Sequence edits in a minibinder modelled against a Nonomuraea methyltransferase

The binder covered a largely hydrophobic helical stretch of its target, a methyltransferase from Nonomuraea, together with the adjoining loops. All structures and outcomes described here were computed, and none was measured.

Target sequence, possibly a single domain of the enzyme: MLDPERSAFRKAVHLSLRGFDNRCKLHARARSPLAGRIDLVGGDFLEEVPTGDLDLLKWILHDWDDEQAVRILATCRRAAAPGARLLVVETLLPEPWAPSPVHLSDLAMLVLLGGRERTRSQYGDRLRAGGWELEEVTPTSGRYGIMQAVARP

Starting binder, 86 residues: FFRRLLERYGRFRERTSPEEIKRRAYNAAKELYDRLREAIENDPNPSPEARELLELIREFLEEIERSPDVIRAIFDFMRRFYRLLQ

Predicted structure:
């Protein structure tokens, strides 16, 4: 589903890195004035995204069923530079299955928006289908996982 | 949470029939019910909250089939579900 409050465009934050280990440099630059370093580009991520070395999808994929989620991932893959990475930040269903408030969010996504919450393994499957290989999941203090994937050949 | 869903639901509602929403809600709630029941059965000392939640889901499955206002039934269920997890 599109978010019409955002000028009828679907957006992903796109950050291009020039092949440096930039953890310290990125921290310093992120704290510096950002004017001129972030381009806001309207578009439809079901159709096309800007070319780049790093994509970030935060709380996007859970709005979409599996077919459309894979289509978004494939669109990002087509625009990916060699060696590009993708970060997916989402709430994860427990694996193995356990009671969790995330099941309520899953029901809400499915019923009201046509989307899903997913387990780590399910996100791995969607990523692979979209041309990405899941390399690492970094847990957070909440129920989020930061999933780092690389473009498959 | 519910306010954001209502805003987003408005756009979704134009494209999805009440019967389809009912079917999705029923199927999702049934899967959740079956999974929770299995978890309770495998737990030697299940909490009273888990049993209360199972009963709430069971009631929703019965209610959604009869409800003249599927969306209200869904939101009422979600509200009660959320409160039990507090």
């Amino acid at each position: 589903m599109l978010d019409p409050e955002r000028s009828a465009f679907r957006k992903a934050v796109h950050l291009s890195l020039r092949g440096f280990d930039n953890r310290c440099k990125l921290h310093a630059r992120a704290r510096s004035p950002l004017a001129g370093r972030i381009d806001l580009v309207g578009g439809d991520f079901l159709e096309e995204v800007p070319t780049g070395d790093l994509d970030l999808l935060k709380w996007i994929l859970h709005d979409w069923d599996d077919e459309q989620a894979v289509r978004i991932l494939a669109t990002c893959r087509r625009a990916a530079a060699p060696g590009a990475r993708l970060l997916v930040v989402e709430t994860l269903l427990p694996e193995p299955w356990a009671p969790s408030p995330v099941h309520l969010s899953d029901l809400a996504m499915l019923v009201l928006l046509g989307g899903r919450e997913r387990t780590r393994s399910q996100y791995g499957d969607r990523l692979r289908a979209g041309g990405w290989e899941l390399e690492e999941v970094t847990p957070t203090s909440g129920r989020y996982g930061i999933m780092q994937a690389v473009a498959r050949p | 949470f519910f306010r954001r869903l209502l805003e987003r639901y408005g756009r979704f509602r134009e494209r999805t029939s009440p019967e389809e929403i009912k079917r999705r809600a029923y199927n999702a709630a049934k899967e959740l019910y079956d999974r929770l029941r299995e978890a309770i059965e495998n737990d030697p000392n299940p909490s009273p909250e888990a049993r209360e939640l199972l009963e709430l889901i069971r009631e929703f499955l019965e209610e959604i089939e009869r409800s003249p206002d599927v969306i209200r039934a869904i939101f009422d269920f979600m509200r009660r579900f959320y409160r039990l997890l507090q």

In the starting model, binder helix 1 lay against target A108, L112 and L113 and formed a salt bridge with target D63. Helix 2 ran from target V111 past L107 and H103 to W97, while helix 4 reached target P101, L104 and their neighbours. Each mutant was made from the best design so far, the incumbent, and compared with it.

1. The first mutant combined I to V at position 21, in helix 2, with F to Y at position 81, in helix 4. I21 had grazed target V111, and F81 had packed against target L104. The predicted effect was strongly positive, and both edits were carried forward. The binder shifted, and Y81 reached target S105 as well as L104, while V21 remained peripheral. A ring with a polar tip may suit this boundary between leucine and serine, although neither edit was tested alone.

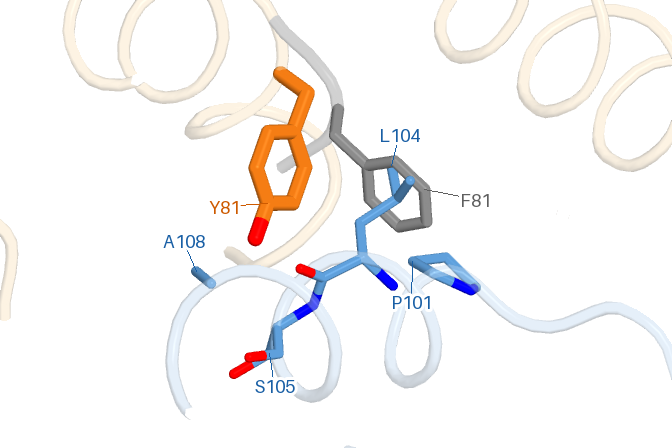
F to Y at position 81 near target P101, L104, S105 and A108, with the old side chain gray, the new one orange and target residues blue. In every panel, a dashed line is a polar contact in that particular model; the text counts only contacts that most of the models share.

2. R to N at position 8, in helix 1, accompanied F to L at position 12, in the following loop. R8 had formed the salt bridge with target D63 and touched L113; F12 had covered target L112, L113 and G114. The mutant ranked worse. The binder moved and neither replacement held a steady contact, suggesting that the lost charge, the shorter reach or both mattered.

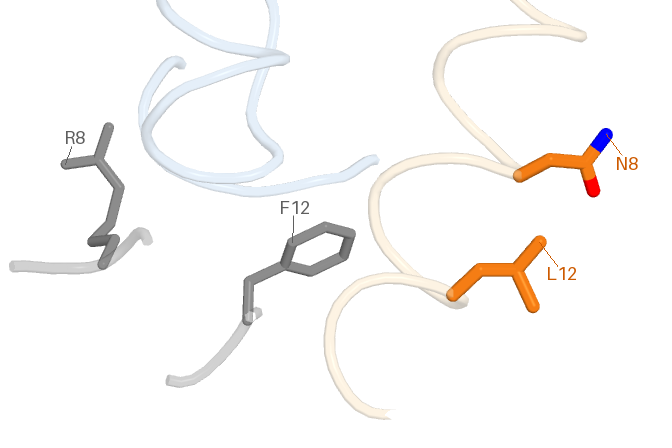
R to N at position 8 and F to L at position 12, with no target residue close enough to draw.

3. The edits were V to F at position 21, which had skimmed target V111, and F to Y at position 60, in helix 3, which had contacted target L107. They were predicted to be strongly deleterious, and no reliable binding arrangement emerged. Crowding by the new ring or burial of the hydroxyl could have been responsible.

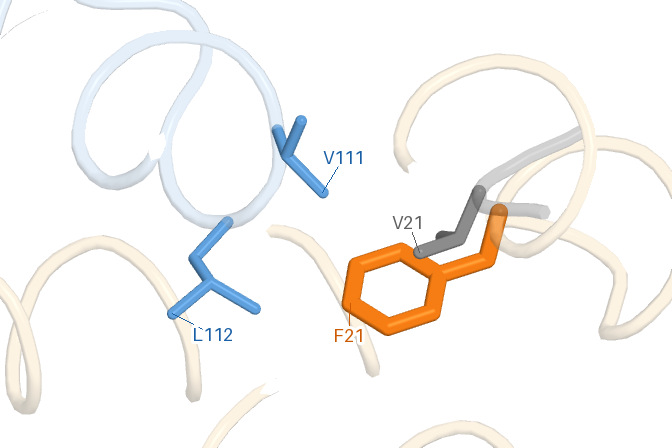
V to F at position 21, overlaid on the incumbent's complex near target V111 and L112.

4. L to I at position 5, in helix 1, was paired with A to L at position 29, in helix 2. L5 had rested on target L112 and L113, and A29 on target L107. The predicted effect was negative. Both positions kept their partners and I5 added target M109, so the contacts did not explain the decline.

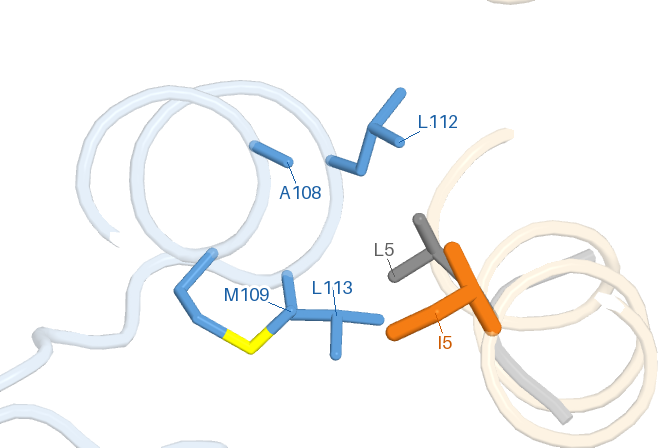
L to I at position 5 beside target A108, M109, L112 and L113.

5. F to L at position 12 was next combined with A to V at position 25, in helix 2. F12 had spanned target L112 to G114, and A25 had met target V111. This mutant ranked far worse and could not be placed with confidence. The leucine edit had done less harm with its earlier partner, so valine may have added a problem where space was limited.

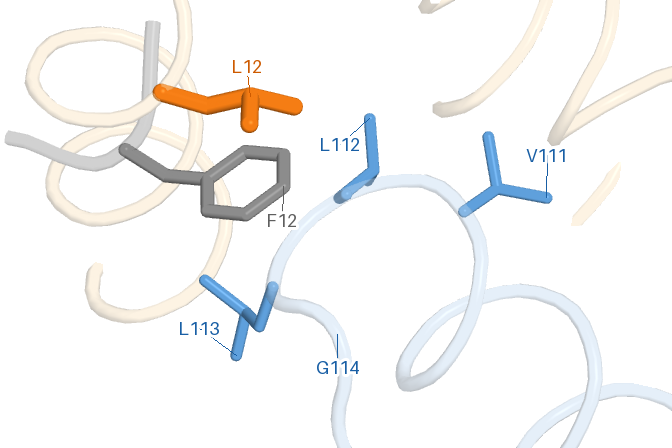
F to L at position 12, overlaid on the incumbent's complex near target V111 to G114.

6. Helix 4 received Y to F at position 81 and L to M at position 85. Y81 had contacted target L104 and S105, whereas L85 had only brushed target P101. The pair was predicted to be deleterious. M85 packed against target S100 and P101, but F81 kept only L104. This was consistent with a useful role for the tyrosine hydroxyl, without isolating it.

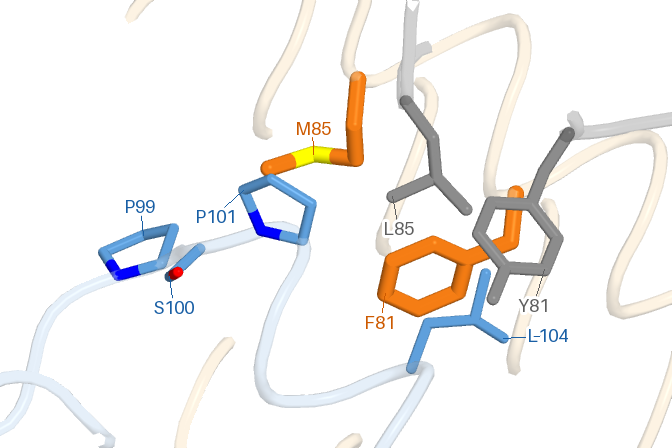
Y to F at position 81 and L to M at position 85, near target P99, S100, P101 and L104.

7. F to M at position 12 came with A to D at position 28, in helix 2. F12 had lain over target L112 to G114, and A28 had lightly touched target L107 and L110. The predicted effect was strongly negative, with no dependable model of the complex. A carboxylate facing two leucines was probably costly to strip of water, and losing the ring may have contributed.

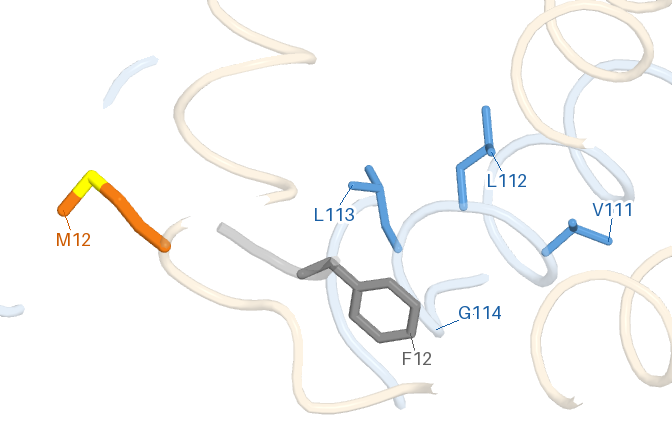
F to M at position 12, overlaid on the incumbent's complex beside target V111 to G114.

8. Helix 2 received N to Q at position 27 and A to G at position 28. N27 had lacked a steady contact, and A28 had grazed target L107 and L110. The mutant ranked better and became the incumbent. Q27 reached target L110, while G28 stayed in light contact. As the binder shifted, its R24 gained a hydrogen bond to the backbone of target V111, its E31 a salt bridge with target R116, and its F1 a contact with target S105; binder F12 left target L112. A longer side chain beside a smaller one plausibly let helix 2 seat more favorably.

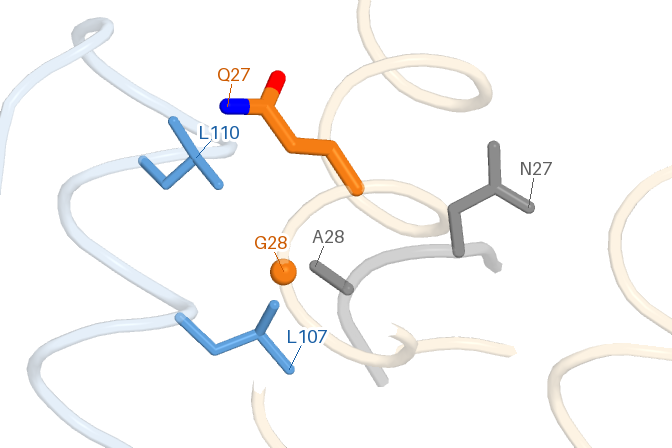
N to Q at position 27 and A to G at position 28, facing target L107 and L110.

9. L to M at position 53, in helix 3, was combined with Y to I at position 81. L53 had skirted target P99, and Y81 now rested on target L104 alone. These edits were predicted to be strongly deleterious. I81 retained L104 and M53 met target S100 and L104, but the binder moved and its R24 lost the backbone hydrogen bond. A branched side chain may have been a poor substitute for the flat ring.

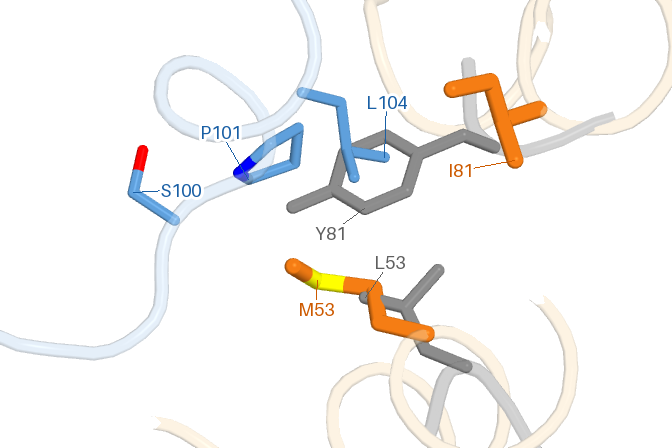
Y to I at position 81 and L to M at position 53, near target S100, P101 and L104.

10. The edits were T to N at loop position 16, which had just reached target L112, and Q to D at position 27, which had leaned on target L110. The mutant ranked far worse. Neither new residue held a contact, and the shifted binder lost its salt bridge with target R116. Aspartate, like the original asparagine, was probably too short to reach the leucine.

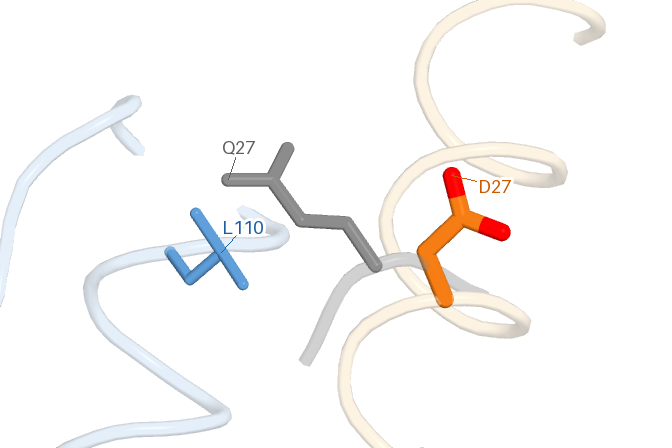
Q to D at position 27 near target L110.

11. R to Q at position 24, in helix 2, accompanied L to F at position 53. R24 had packed along target L110 and V111 and bonded to the V111 backbone; L53 had grazed target P99. The predicted effect was strongly negative, leaving no trustworthy placement. Glutamine may have lacked the reach for the hydrogen bond, or phenylalanine may have been too bulky.

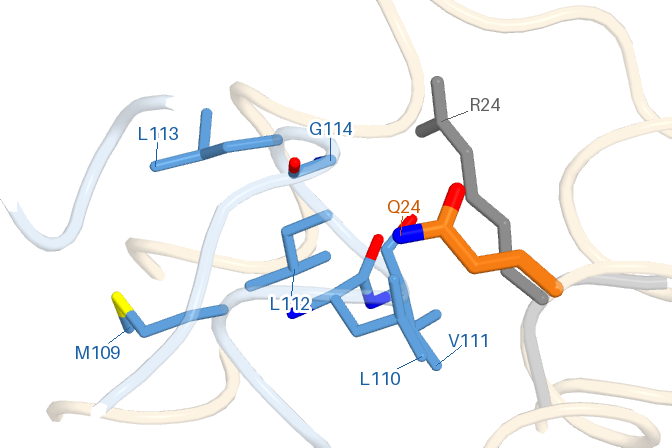
R to Q at position 24, overlaid on the incumbent's complex near target M109 to G114.

12. L to A at position 32, in helix 2, was paired with Y to F at position 81. L32 had contacted target W97 and H103, and Y81 target L104. The combination ranked far worse. F81 touched target H103 and L104, but A32 had no steady partner. Shortening the leucine probably left a gap against two target rings, perhaps compounded by the missing hydroxyl.

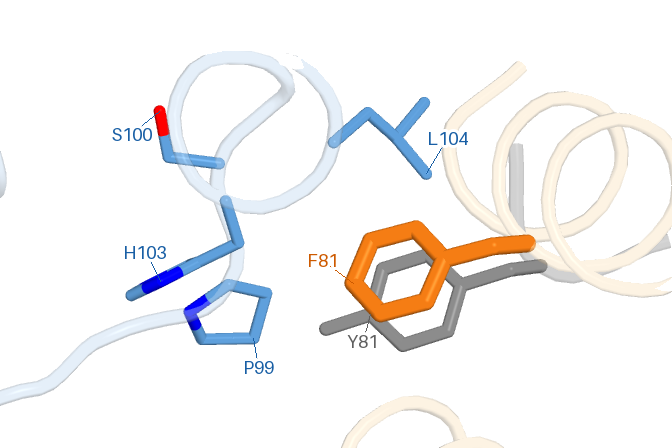
Y to F at position 81 beside target P99, S100, H103 and L104.

13. Helix 2 received A to E at position 25 and L to A at position 36. A25 had lain at the edge of target L107 and V111, and L36 against target W97. The mutant was predicted to be deleterious. E25 met V111 and A36 still touched W97, but the binder shifted and its R24 lost the hydrogen bond. A charge on a nonpolar patch and thinner coverage of the tryptophan were both plausible costs.

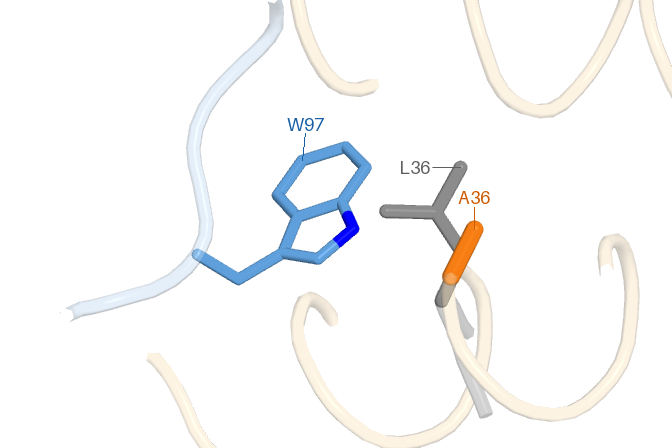
L to A at position 36 next to target W97.

14. R to Q at position 35, in helix 2, was combined with L to M at position 53. R35 had lain against target W97, and L53 had scarcely reached target P99. The predicted effect was positive, and this mutant became the incumbent. Q35 kept the packing and added a hydrogen bond to W97, while the flexible M53 settled onto P99. Both plausibly improved the fit to this target loop. Methionine's success here also pointed toward the isoleucine as the liability in mutant 9.

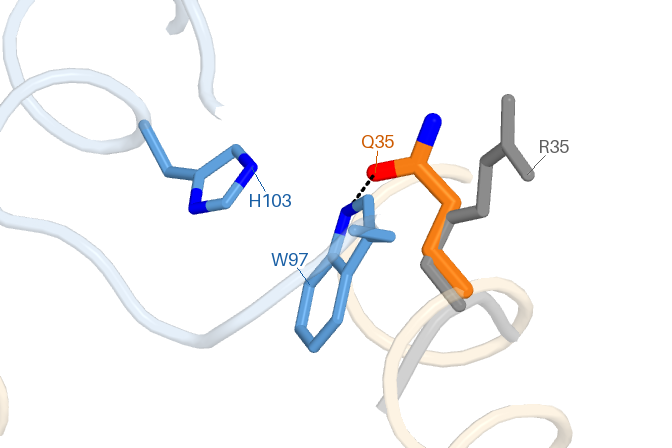
R to Q at position 35 beside target W97 and H103.

15. The loop after helix 1 received R to A at position 15 and T to L at position 16. R15 had no persistent partner, and T16 had brushed target L112. The edits were predicted to be neutral and were not retained. A15 stayed clear of the target and L16 packed against L112, so a firmer peripheral contact brought no evident benefit.

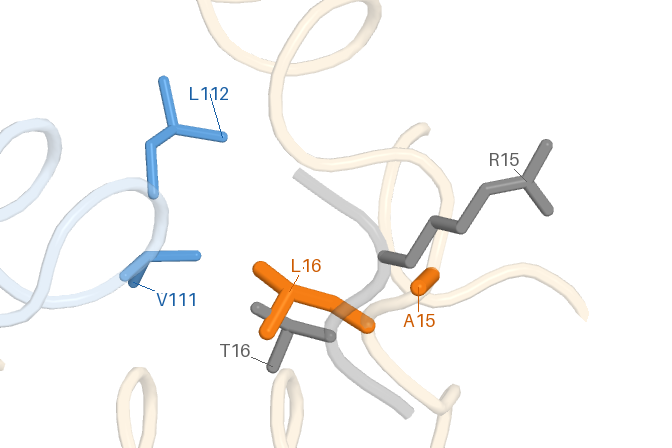
R to A at position 15 and T to L at position 16, near target V111 and L112.

16. This mutant carried G to A at position 28 and Q to R at position 35, both starting residues. G28 had skimmed target L107 and L110, and Q35 had packed against and hydrogen-bonded to target W97. It ranked far worse. A28 pressed on L107, R35 kept only the packing, and the displaced binder's R24 lost target L110 and V111. The added methyl group may have pushed helix 2 away, although the lost bond to W97 could also have mattered.

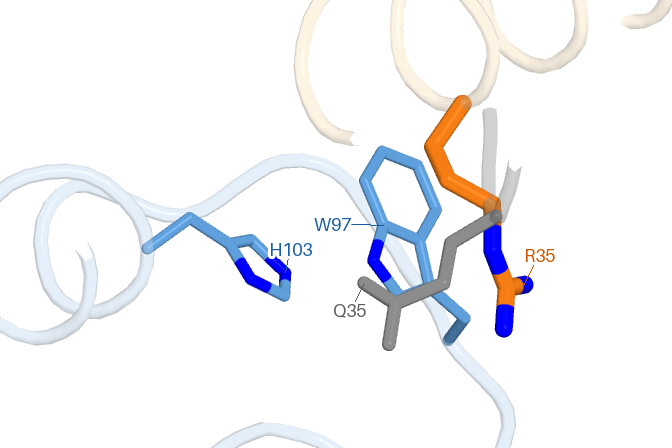
Q to R at position 35 near target W97 and H103.

17. F to N at position 12 accompanied A to K at position 29. F12 by now had no steady contact, and A29 only grazed target L107. The predicted effect was strongly negative. Neither replacement engaged the target, and the binder shifted, losing the salt bridge to target R116 and helix 4 contacts with target L107. Lysine may have fitted poorly between the helices, or F12 may have supported the binder's own fold.

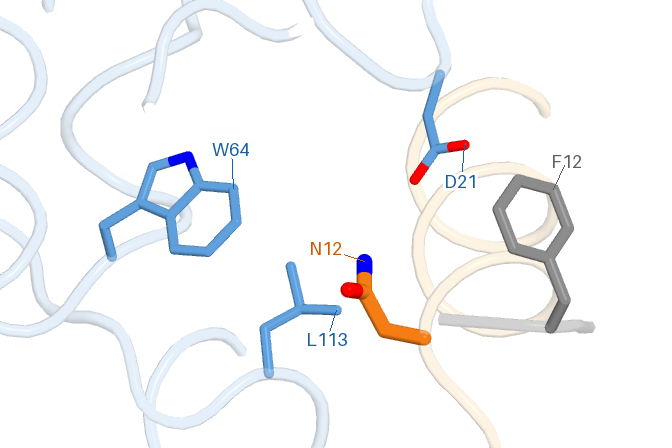
F to N at position 12, with target D21, W64 and L113.

18. The edits were R to D at position 8, which had paired with target D63, and M to R at position 78, in helix 4, which had covered target L104, L107 and A108. The mutant ranked worse. In the shifted complex, D8 lay near the like charge of target D21, and R78 retained only L104. Repulsion and reduced hydrophobic coverage probably both contributed.

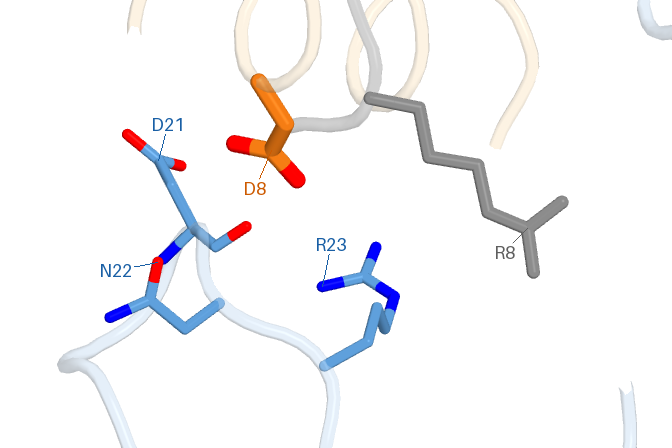
R to D at position 8 near target D21, N22 and R23.

19. Y to W at position 9, in helix 1, came with A to F at position 25. Y9 had rested on target L112, and A25 had lightly touched target L107 and V111. The pair was predicted to be strongly deleterious. Both new rings packed against those same residues, so the contacts offered no clear explanation, though excess bulk was possible.

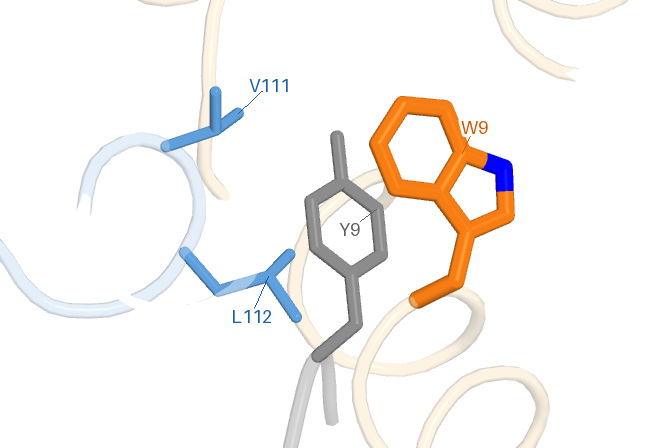
Y to W at position 9 beside target V111 and L112.

The best design overall was mutant 14, which ranked far better than the start and had a confidently predicted interface. It differed from the starting binder at V21, Q27, G28, Q35, M53 and Y81.

Final binder: FFRRLLERYGRFRERTSPEEVKRRAYQGAKELYDQLREAIENDPNPSPEAREMLELIREFLEEIERSPDVIRAIFDFMRRYYRLLQ

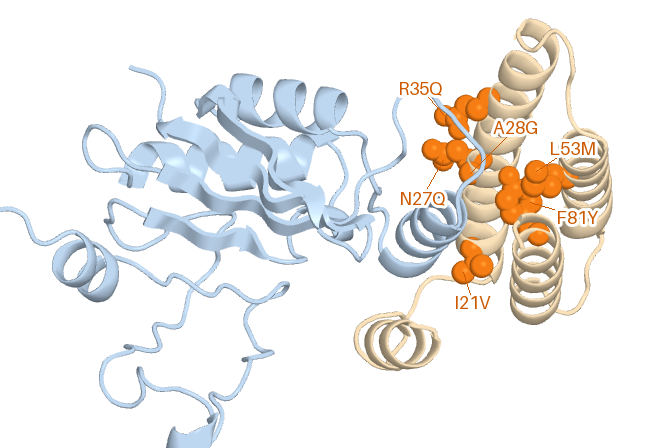
The final complex, with the target pale blue, the binder pale orange and side chains that differ from the start as orange spheres.

Because edits came in pairs, individual preferences remained inferences. The predictions favored hydrophobic coverage of the target helix: binder L5 and Y9 over target L112, and binder F77, M78, Y81 and Y82 over the patch formed by target L104, L107 and A108. At the target's W97 and P99 loop, they favored substantial nonpolar side chains at binder positions 32, 36 and 53, with a hydrogen-bonding glutamine at 35.

Around this core, the preferred binder residues were long and polar: R8 for target D63, E31 for target R116, R24 for the backbone of target V111, and Q27 along target L110. Small residues were favored at binder positions 25, 28 and 29, facing target L107 and V111. The predictions argued against adding bulk or charge at those positions, placing a charge at 78, shortening the side chains that reached across the interface, or replacing binder F12 or Y81.